Replacement by Replacement: A Nanobody Against an HxlR Family Transcriptional Regulator

The target is an HxlR family transcriptional regulator from Bacillales: MKLKTSGYSCTSEVTLELISGKWKIPVLSLLASHTRRYNEMQKLIPEITPKVLTIQLRELEASGLIHRKVYAVVPPKVEYMLTELGLQLMPALLQLCDFGTHYLTHIQNQDQQFVQPSKS
The binder is a nanobody, numbered sequentially along the chain shown; this is the starting sequence: QVQLQESGGGLVQAGGSLRLSCAASGRISDLGTVGWFRQAPGKEREFVAAILSLGGRTKYVDSVKGRFTISRDNSKNTVYLEMNSLKPEDTAVYYCGASEFLIGFFNPKGGYGYWGQGTQVTVSS

Predicted structure:
């Protein structure tokens, strides 16, 4: 993750960079309910490729939002979980979701078909 | 695969109360959100209430605010809908729905991947 050394208009720009892209919000959402293994997340997001999921997890870990735990067993067990910082992000994400829901309701009341929340 | 089973429906007079239960085959705390929906004859299924796994935040459709309460008891692996001051307009089949995603809480039309078979609530005048 690259942060500006100076010149943010608002630190909300930092938050948007942390959750940007197609897959970060779905992954964070799955980890917010409980600790998960790699294959579980892939099954729950069937459109993500293994390479892309691995990239998302590495970026979230580098940002300090998730933790990857490797257990020394055979076969190896790997779990992912939110860090304390990742848990502190979730209330802010929920507020963004509140506005998104309000916006979709507003557009629907203007008689246009909604695009359902999607991975794109 | 998670199975959901509703119970607690029945016939009640207007002004009365019922408590619906939604039991899950897996741990209900592992689901990102659980919600209640209802469908009256000839109408589309509508959102009633939901509870978010993280922090227990709730939301309700306006027509039931102040009368219905959603709650979760992890030790009993069950989500409840406590319905008070029931009206004939509340008559419907009530469904429990769930999502693995926390953000499913925010998309009641498309965010729920697991459903129960429903329980009938009939409110007589």
Everything said here about structure or binding comes from computation, and nothing has been measured in a laboratory.

Round 1 makes three replacements in the starting nanobody, which is the first working design. In CDR2, Leu52 packs against target Leu94 and Arg57 forms a salt bridge with target Asp98. In CDR3, Phe106 packs on target Leu94, Cys97 and Asp98, and its backbone hydrogen-bonds to target Thr101. Indicate whether L52F + R57I + F106L raises, lowers, or preserves binding to the target.
Result: It is predicted to lower it, by a large margin, so the working design stays as it was. The model finds no placement of the variant it can trust, so no new contacts can be read. One likely factor is that isoleucine has no charge to pair with Asp98, but three replacements came together and the blame can't be divided.

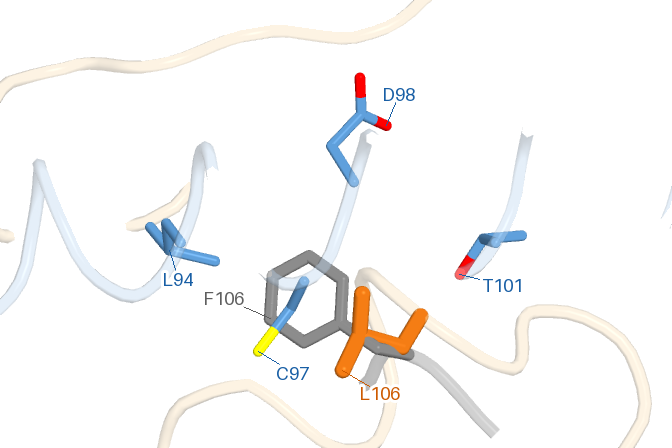
F106L, with the old side chain in gray, the new one in orange, and target residues Leu94, Cys97, Asp98 and Thr101 in blue. Each close-up shows one of several predicted models, with close polar atoms joined by dashes; the text follows the consensus of the predictions, so the two can differ.

Round 2 turns to Leu102 in CDR3. Its backbone hydrogen-bonds to target Ser29, including a backbone-to-backbone bond, while its side chain packs on target Ser29 and Ala32. Does L102R leave binding intact?
Result: No, the replacement is predicted to impair binding severely, and Leu102 is kept. The variant has no dependable modelled pose. A plausible reason is that arginine is long and charged, a poor substitute for a greasy side chain resting against small helix residues.

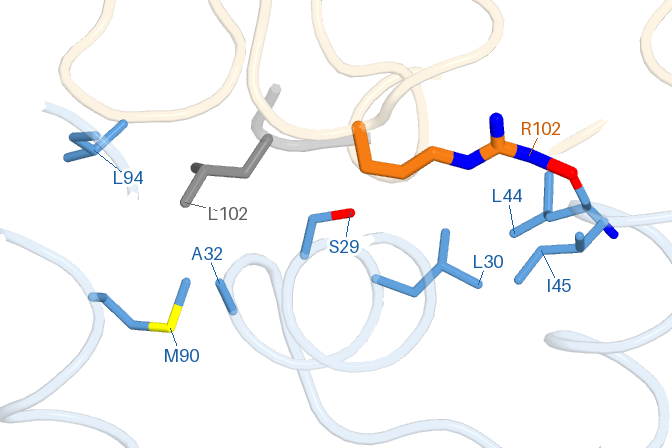
L102R, drawn with target residues Ser29, Leu30, Ala32, Leu44, Ile45, Met90 and Leu94.

Round 3 combines one replacement in each of the three loops. Asp30, in CDR1, packs on target His34 and hydrogen-bonds through its backbone to target Ser33. Leu52 and Phe106 make the contacts described in Round 1. Is the D30G + L52I + F106L variant worth pursuing for binding?
Result: No, it is expected to bind far worse, and none of the three is carried forward. The model can't say with confidence where the variant would sit. Glycine has no side chain to rest on His34, and leucine lacks the ring of phenylalanine; either could contribute, but the round doesn't separate them.

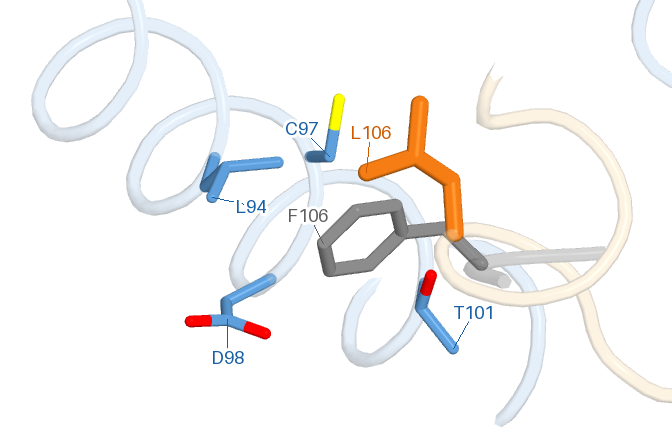
F106L, laid onto the earlier design's pose, with target residues Leu94, Cys97, Asp98 and Thr101.

Round 4 concerns Phe101 in CDR3, which packs on five target residues: Pro26, Ser29, Leu30 and Leu44 in helices, and Ile45 in a loop. In the computational model, does F101V tighten or loosen the complex with the target?
Result: It loosens the modelled complex greatly, and Phe101 remains. No reliable pose emerges for the variant. Valine is still hydrophobic, but it is much smaller and has no aromatic ring, so it probably can't cover the same greasy surface.

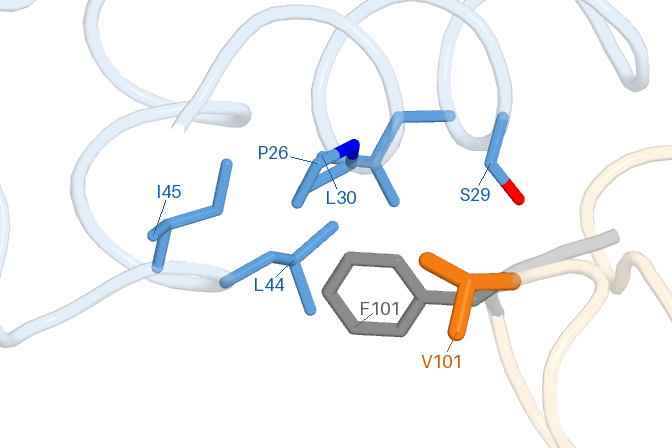
F101V, laid onto the earlier design's pose, with target residues Pro26, Ser29, Leu30, Leu44 and Ile45.

Round 5 again changes Asp30 and Phe106, whose contacts are as before, together with Leu54 in CDR2, which packs on target Met90. Tell me if D30T + L54F + F106L compromises binding.
Result: Yes, binding is predicted to be badly compromised, and the working design is unchanged. The variant's position against the target is left unresolved. Threonine removes the negative charge at position 30 and phenylalanine is bulkier than leucine at position 54, but the contacts can't show which replacement matters most.

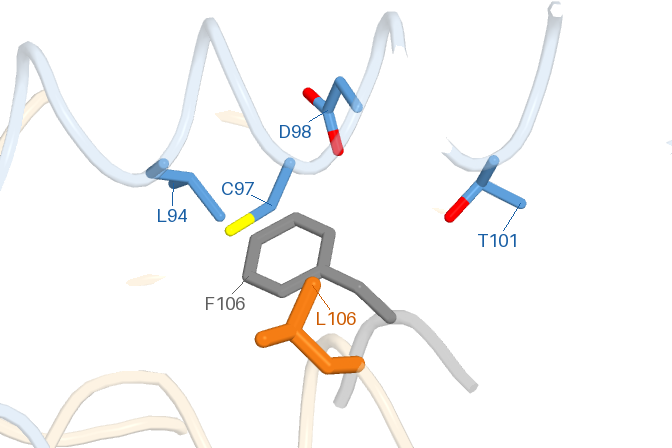
F106L, drawn with target residues Leu94, Cys97, Asp98 and Thr101.

Round 6 shortens an acidic side chain in CDR3. Glu100 forms a salt bridge with target Arg36, in a loop, and packs on target Leu44. Indicate whether E100D raises, lowers, or preserves binding to the target.
Result: It is predicted to raise it, clearly, so Asp100 joins the working design. The salt bridge to Arg36 and the packing on Leu44 both remain. Asp100 also packs on Arg36, and its backbone hydrogen-bonds to target Ser33 and Arg36. The shorter acid probably keeps the useful charge while letting the loop sit closer.

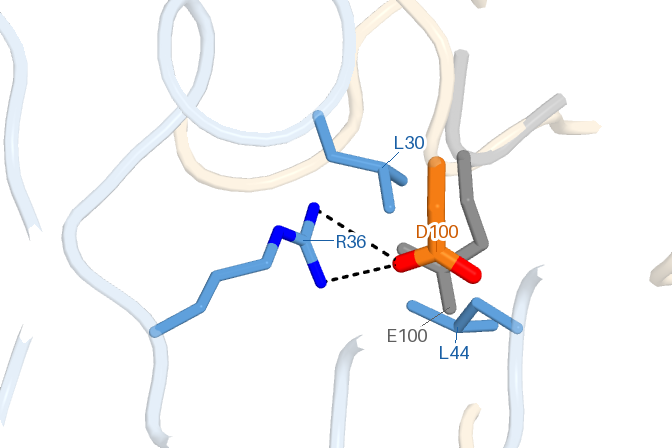
E100D, drawn with target residues Leu30, Arg36 and Leu44.

Round 7 starts from the design with Asp100. Gly32, in CDR1, only grazes target Ser33. Asp100 has the Arg36, Leu44 and Ser33 contacts just described, and Leu102 has its bonds and packing at Ser29 and Ala32. Does G32N + D100Y + L102H leave binding intact?
Result: No, it is predicted to impair binding heavily, and all three replacements are dropped. The modelled pose is too uncertain to read contacts from. Tyrosine has no negative charge to offer Arg36, which probably hurts, though the other two replacements may share the cost.

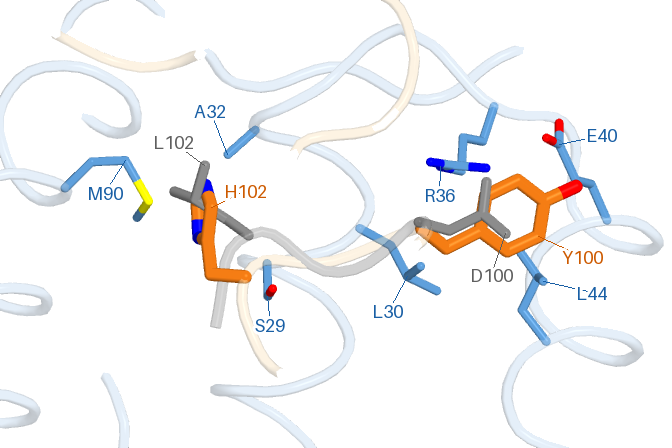
D100Y and L102H, laid onto the earlier design's pose, with target residues Ser29, Leu30, Ala32, Arg36, Glu40, Leu44 and Met90.

Round 8 makes a very small replacement. Ser53, in CDR2, lies near target Ser33 with only slight contact. Is the S53A variant worth pursuing for binding?
Result: No, it is predicted to bind far worse, and Ser53 stays. The variant again lacks a trustworthy pose. Alanine removes only a hydroxyl group, and the slight contact seen before doesn't explain so large a drop.

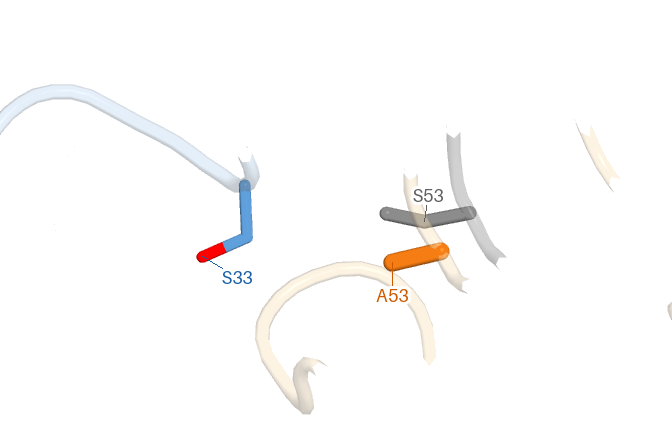
S53A, drawn with target residue Ser33.

Round 9 places larger side chains at three positions. Gly32 and Ser53 each touch target Ser33 only lightly, while Asp100 holds its salt bridge to target Arg36. In the computational model, does G32Y + S53R + D100W tighten or loosen the complex with the target?
Result: It loosens the modelled complex greatly, and the working design is retained. The prediction doesn't commit to a binding position. Tryptophan is bulky and uncharged, so the loss of the acid beside Arg36 is a reasonable suspect, but the other two replacements can't be ruled out.

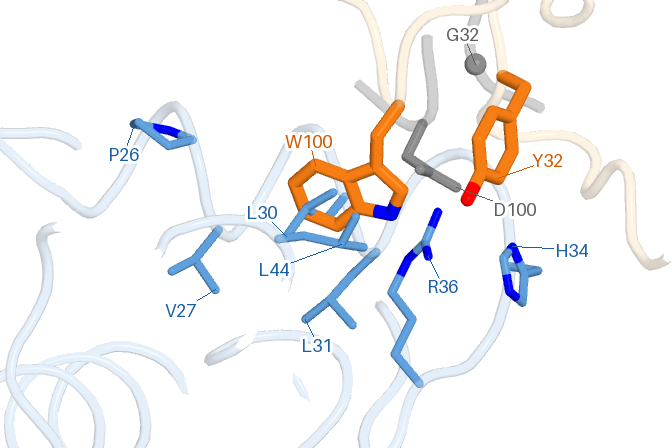
D100W and G32Y, laid onto the earlier design's pose, with target residues Pro26, Val27, Leu30, Leu31, His34, Arg36 and Leu44.

Round 10 includes a close relative of aspartate. Gly32 grazes target Ser33, Asp100 makes its salt bridge with target Arg36, and Tyr114, late in CDR3, lightly touches target Leu44. Tell me if G32A + D100N + Y114W compromises binding.
Result: Yes, binding is predicted to be strongly compromised, and none of the three is kept. This time contacts can be read. Asn100 hydrogen-bonds to Arg36 and packs on Leu44, but the salt bridge is gone. Ala32 and Trp114 touch as lightly as their predecessors. Elsewhere, Phe101 loses its packing on Ser29, and Leu102 loses its backbone-to-backbone bond with Ser29 and its packing on Ala32. New backbone bonds, from Asp30 to Arg36 and from Phe106 to Thr101, don't make up for this in the prediction. Loss of the negative charge is a likely contributor, though not an isolated one.

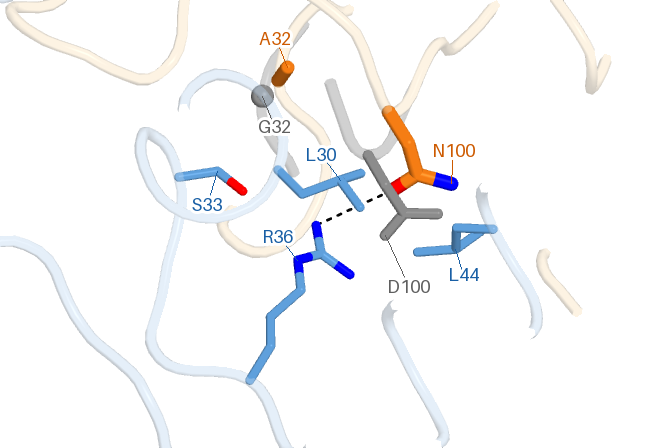
D100N and G32A, drawn with target residues Leu30, Ser33, Arg36 and Leu44.

Round 11 changes Ile103 in CDR3, which packs on target Ile25 and Ser29 and hydrogen-bonds to Ser29 through its backbone. Indicate whether I103N raises, lowers, or preserves binding to the target.
Result: It is predicted to lower it, plainly though less drastically than in the rounds above that failed, and Ile103 stays for now. Asn103 makes only faint contact with Ser29, and neighboring Leu102 loses its backbone-to-backbone bond there. Asparagine is polar, so it is probably a poor match for a greasy neighbor such as Ile25.

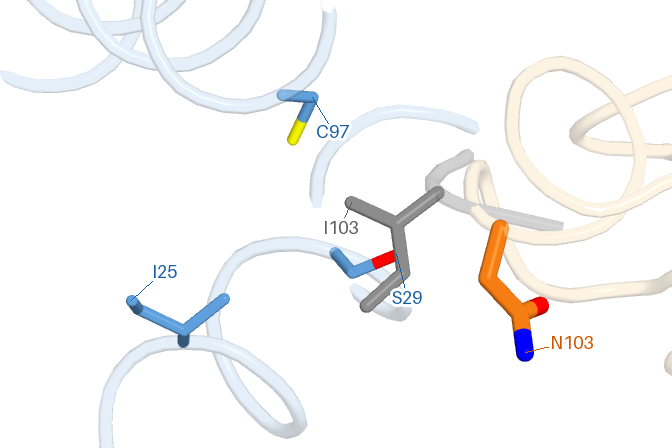
I103N, drawn with target residues Ile25, Ser29 and Cys97.

Round 12 returns to Phe101 and its packing on target Pro26, Ser29, Leu30, Leu44 and Ile45, now with a larger aliphatic side chain than valine. Does F101L leave binding intact?
Result: No, it is predicted to impair binding by a wide margin, and Phe101 is kept. The variant's pose can't be relied on. Leucine is hydrophobic but has no ring, so, as with valine, greasiness alone seems insufficient here.

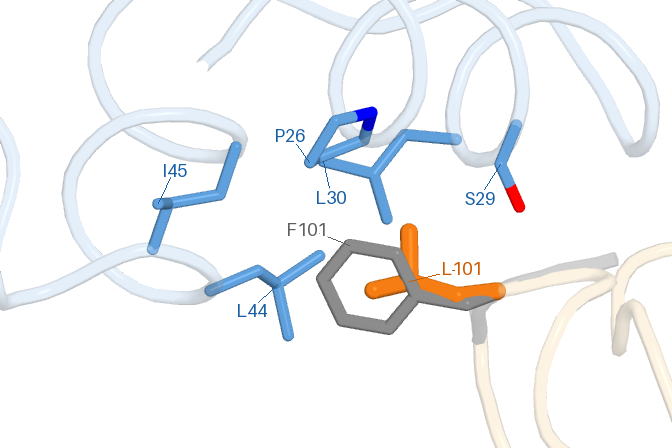
F101L, laid onto the earlier design's pose, with target residues Pro26, Ser29, Leu30, Leu44 and Ile45.

Round 13 tests Arg57 on its own. This CDR2 residue forms a salt bridge with target Asp98, on a helix. Is the R57Y variant worth pursuing for binding?
Result: No, it is predicted to bind far worse, and Arg57 remains. No firm placement comes out of the model. Tyrosine is large and can hydrogen-bond, but it carries no positive charge to pair with Asp98, which is the likeliest reason.

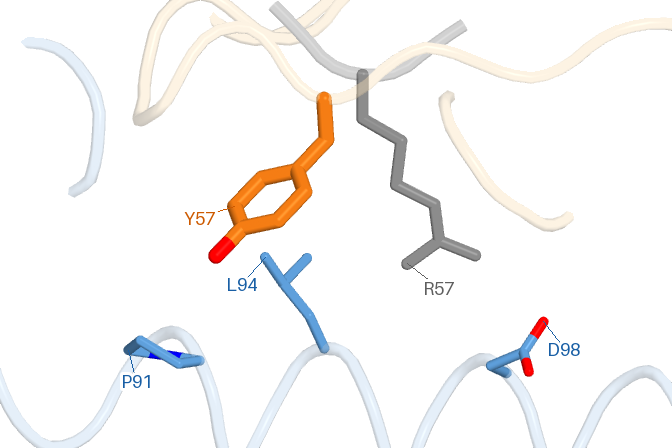
R57Y, drawn with target residues Pro91, Leu94 and Asp98.

Round 14 returns to Ile103, which packs on target Ile25 and Ser29 and has a backbone bond to Ser29. The replacement is another hydrophobic residue, an isomer of the first. In the computational model, does I103L tighten or loosen the complex with the target?
Result: It tightens the modelled complex clearly, so Leu103 joins Asp100 in the working design. The backbone bond and the packing on Ser29 remain, while contact with Ile25 gives way to packing on target Cys97. Leucine's different branching probably lets it reach this neighbor, though one contact traded for another only partly explains the gain.

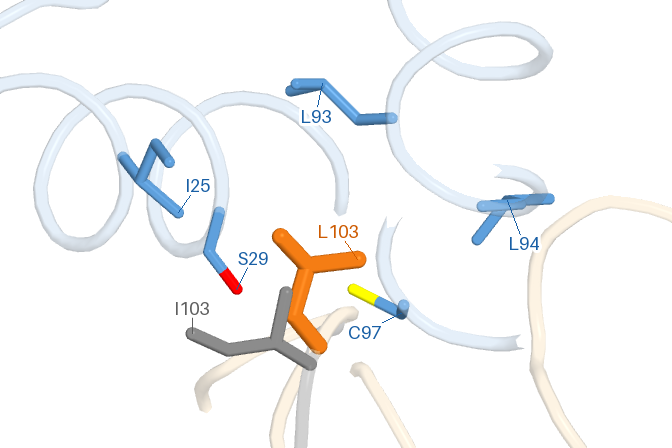
I103L, drawn with target residues Ile25, Ser29, Leu93, Leu94 and Cys97.

Round 15 gathers three replacements at the margins. Thr33, in CDR1, and Gly113, in CDR3, have no steady contact with the target, and Gly104, in CDR3, just brushes target Ser29. Tell me if T33V + G104S + G113N compromises binding.
Result: It doesn't; it is predicted to strengthen it clearly, and all three are carried forward. The contacts don't explain why. Val33 and Ser104 have no steady target contact, and Asn113 only skims target Leu44. An effect on the nanobody's own loops is possible, but it isn't shown, and no single replacement can be credited.

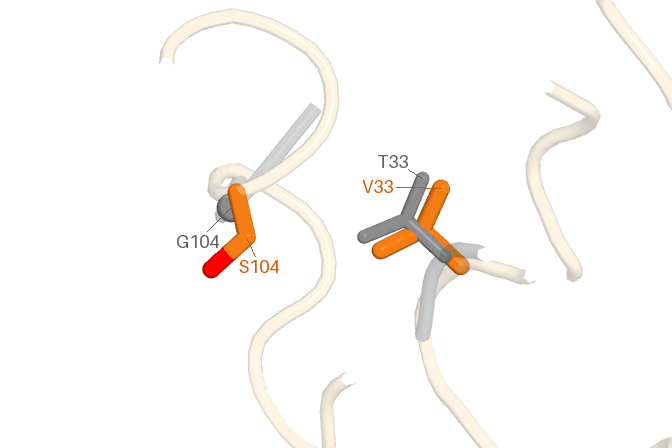
G104S and T33V, with no target residue close enough to be drawn.

Round 16 builds on that five-replacement design. Asp30 packs on target His34 and its backbone hydrogen-bonds to target Ser33 and His34. Leu54 packs on target Met90, and Phe101 on its five partners from Pro26 to Ile45. Indicate whether D30S + L54Q + F101Q raises, lowers, or preserves binding to the target.
Result: It is predicted to lower it, by a large margin, and all three are set aside. The model gives no pose worth interpreting. Glutamine is polar and would sit poorly against greasy residues such as Met90 or Leu30, a probable cause, but the shares of the three can't be told apart.

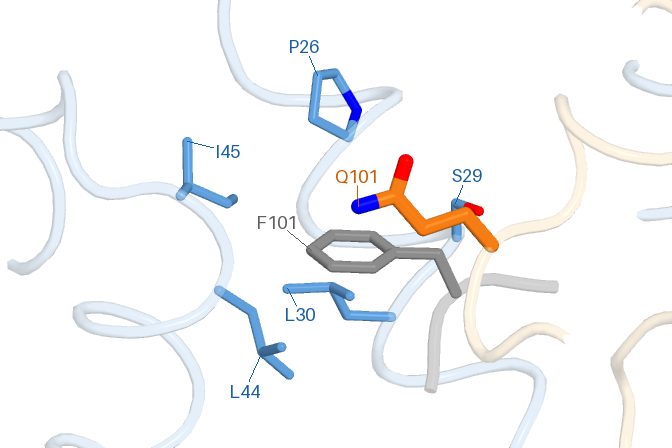
F101Q, drawn with target residues Pro26, Ser29, Leu30, Leu44 and Ile45.

Round 17 examines Phe106 alone. In the working design it packs on target Leu94, Cys97 and Asp98. Does F106L leave binding intact?
Result: No, it is predicted to impair binding greatly, so Phe106 stays. Leu106 still packs on the same three residues and gains a backbone bond to target Thr101, and Leu103 picks up packing on target Met90, Leu93 and Leu94. Yet Arg57 loses its salt bridge with Asp98, Asp100 its packing on Arg36, and Leu102 its packing on Ser29. The smaller, ringless side chain probably supports the surrounding arrangement less well.

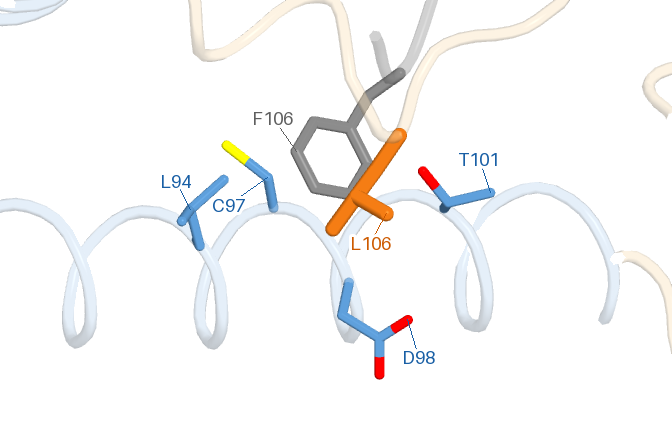
F106L, drawn with target residues Leu94, Cys97, Asp98 and Thr101.

The best design overall is the one that entered Round 17, carrying T33V + E100D + I103L + G104S + G113N, and it is predicted to bind far better than the starting nanobody: QVQLQESGGGLVQAGGSLRLSCAASGRISDLGVVGWFRQAPGKEREFVAAILSLGGRTKYVDSVKGRFTISRDNSKNTVYLEMNSLKPEDTAVYYCGASDFLLSFFNPKGGYNYWGQGTQVTVSS

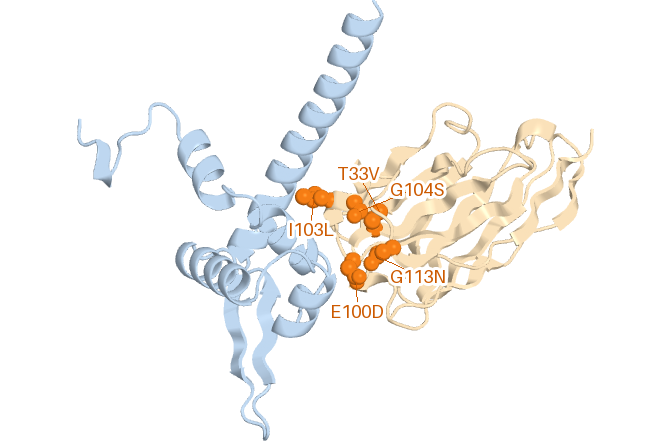
The whole final complex, with the target in pale blue, the binder in pale orange, and the side chains that differ from the start as orange spheres.

What does this target want from a binder? The predictions favor a greasy CDR3 flanked by well-placed charges. Position 101 calls for phenylalanine against Pro26, Leu30, Leu44 and Ile45; valine and leucine each fail alone. Position 106 also favors phenylalanine, beside Leu94 and Cys97, since leucine alone is much worse. Position 102 favors leucine against Ser29 and Ala32, and arginine there is costly. Position 103 wants a hydrophobic side chain, with leucine ahead of isoleucine and asparagine behind both.

Charge matters at two places. Position 100 favors a short acid facing Arg36: aspartate outranks glutamate, while asparagine, tyrosine and tryptophan appear only in failing combinations. Position 57 favors arginine facing Asp98; tyrosine fails alone, and isoleucine fails in company.

Other lessons are less certain. Ser53 is best left alone, although its contacts don't say why. Asp30, Leu52 and Leu54 touch the target, and Gly32 sits at its edge, but they change only alongside other residues, so their individual worth is unresolved. The helpful trio at 33, 104 and 113 is best kept together until its members are tested singly. Above all, the predictions advise against trimming the two phenylalanines, putting polar or charged groups into the greasy CDR3 contacts, or removing the charges that face Arg36 and Asp98.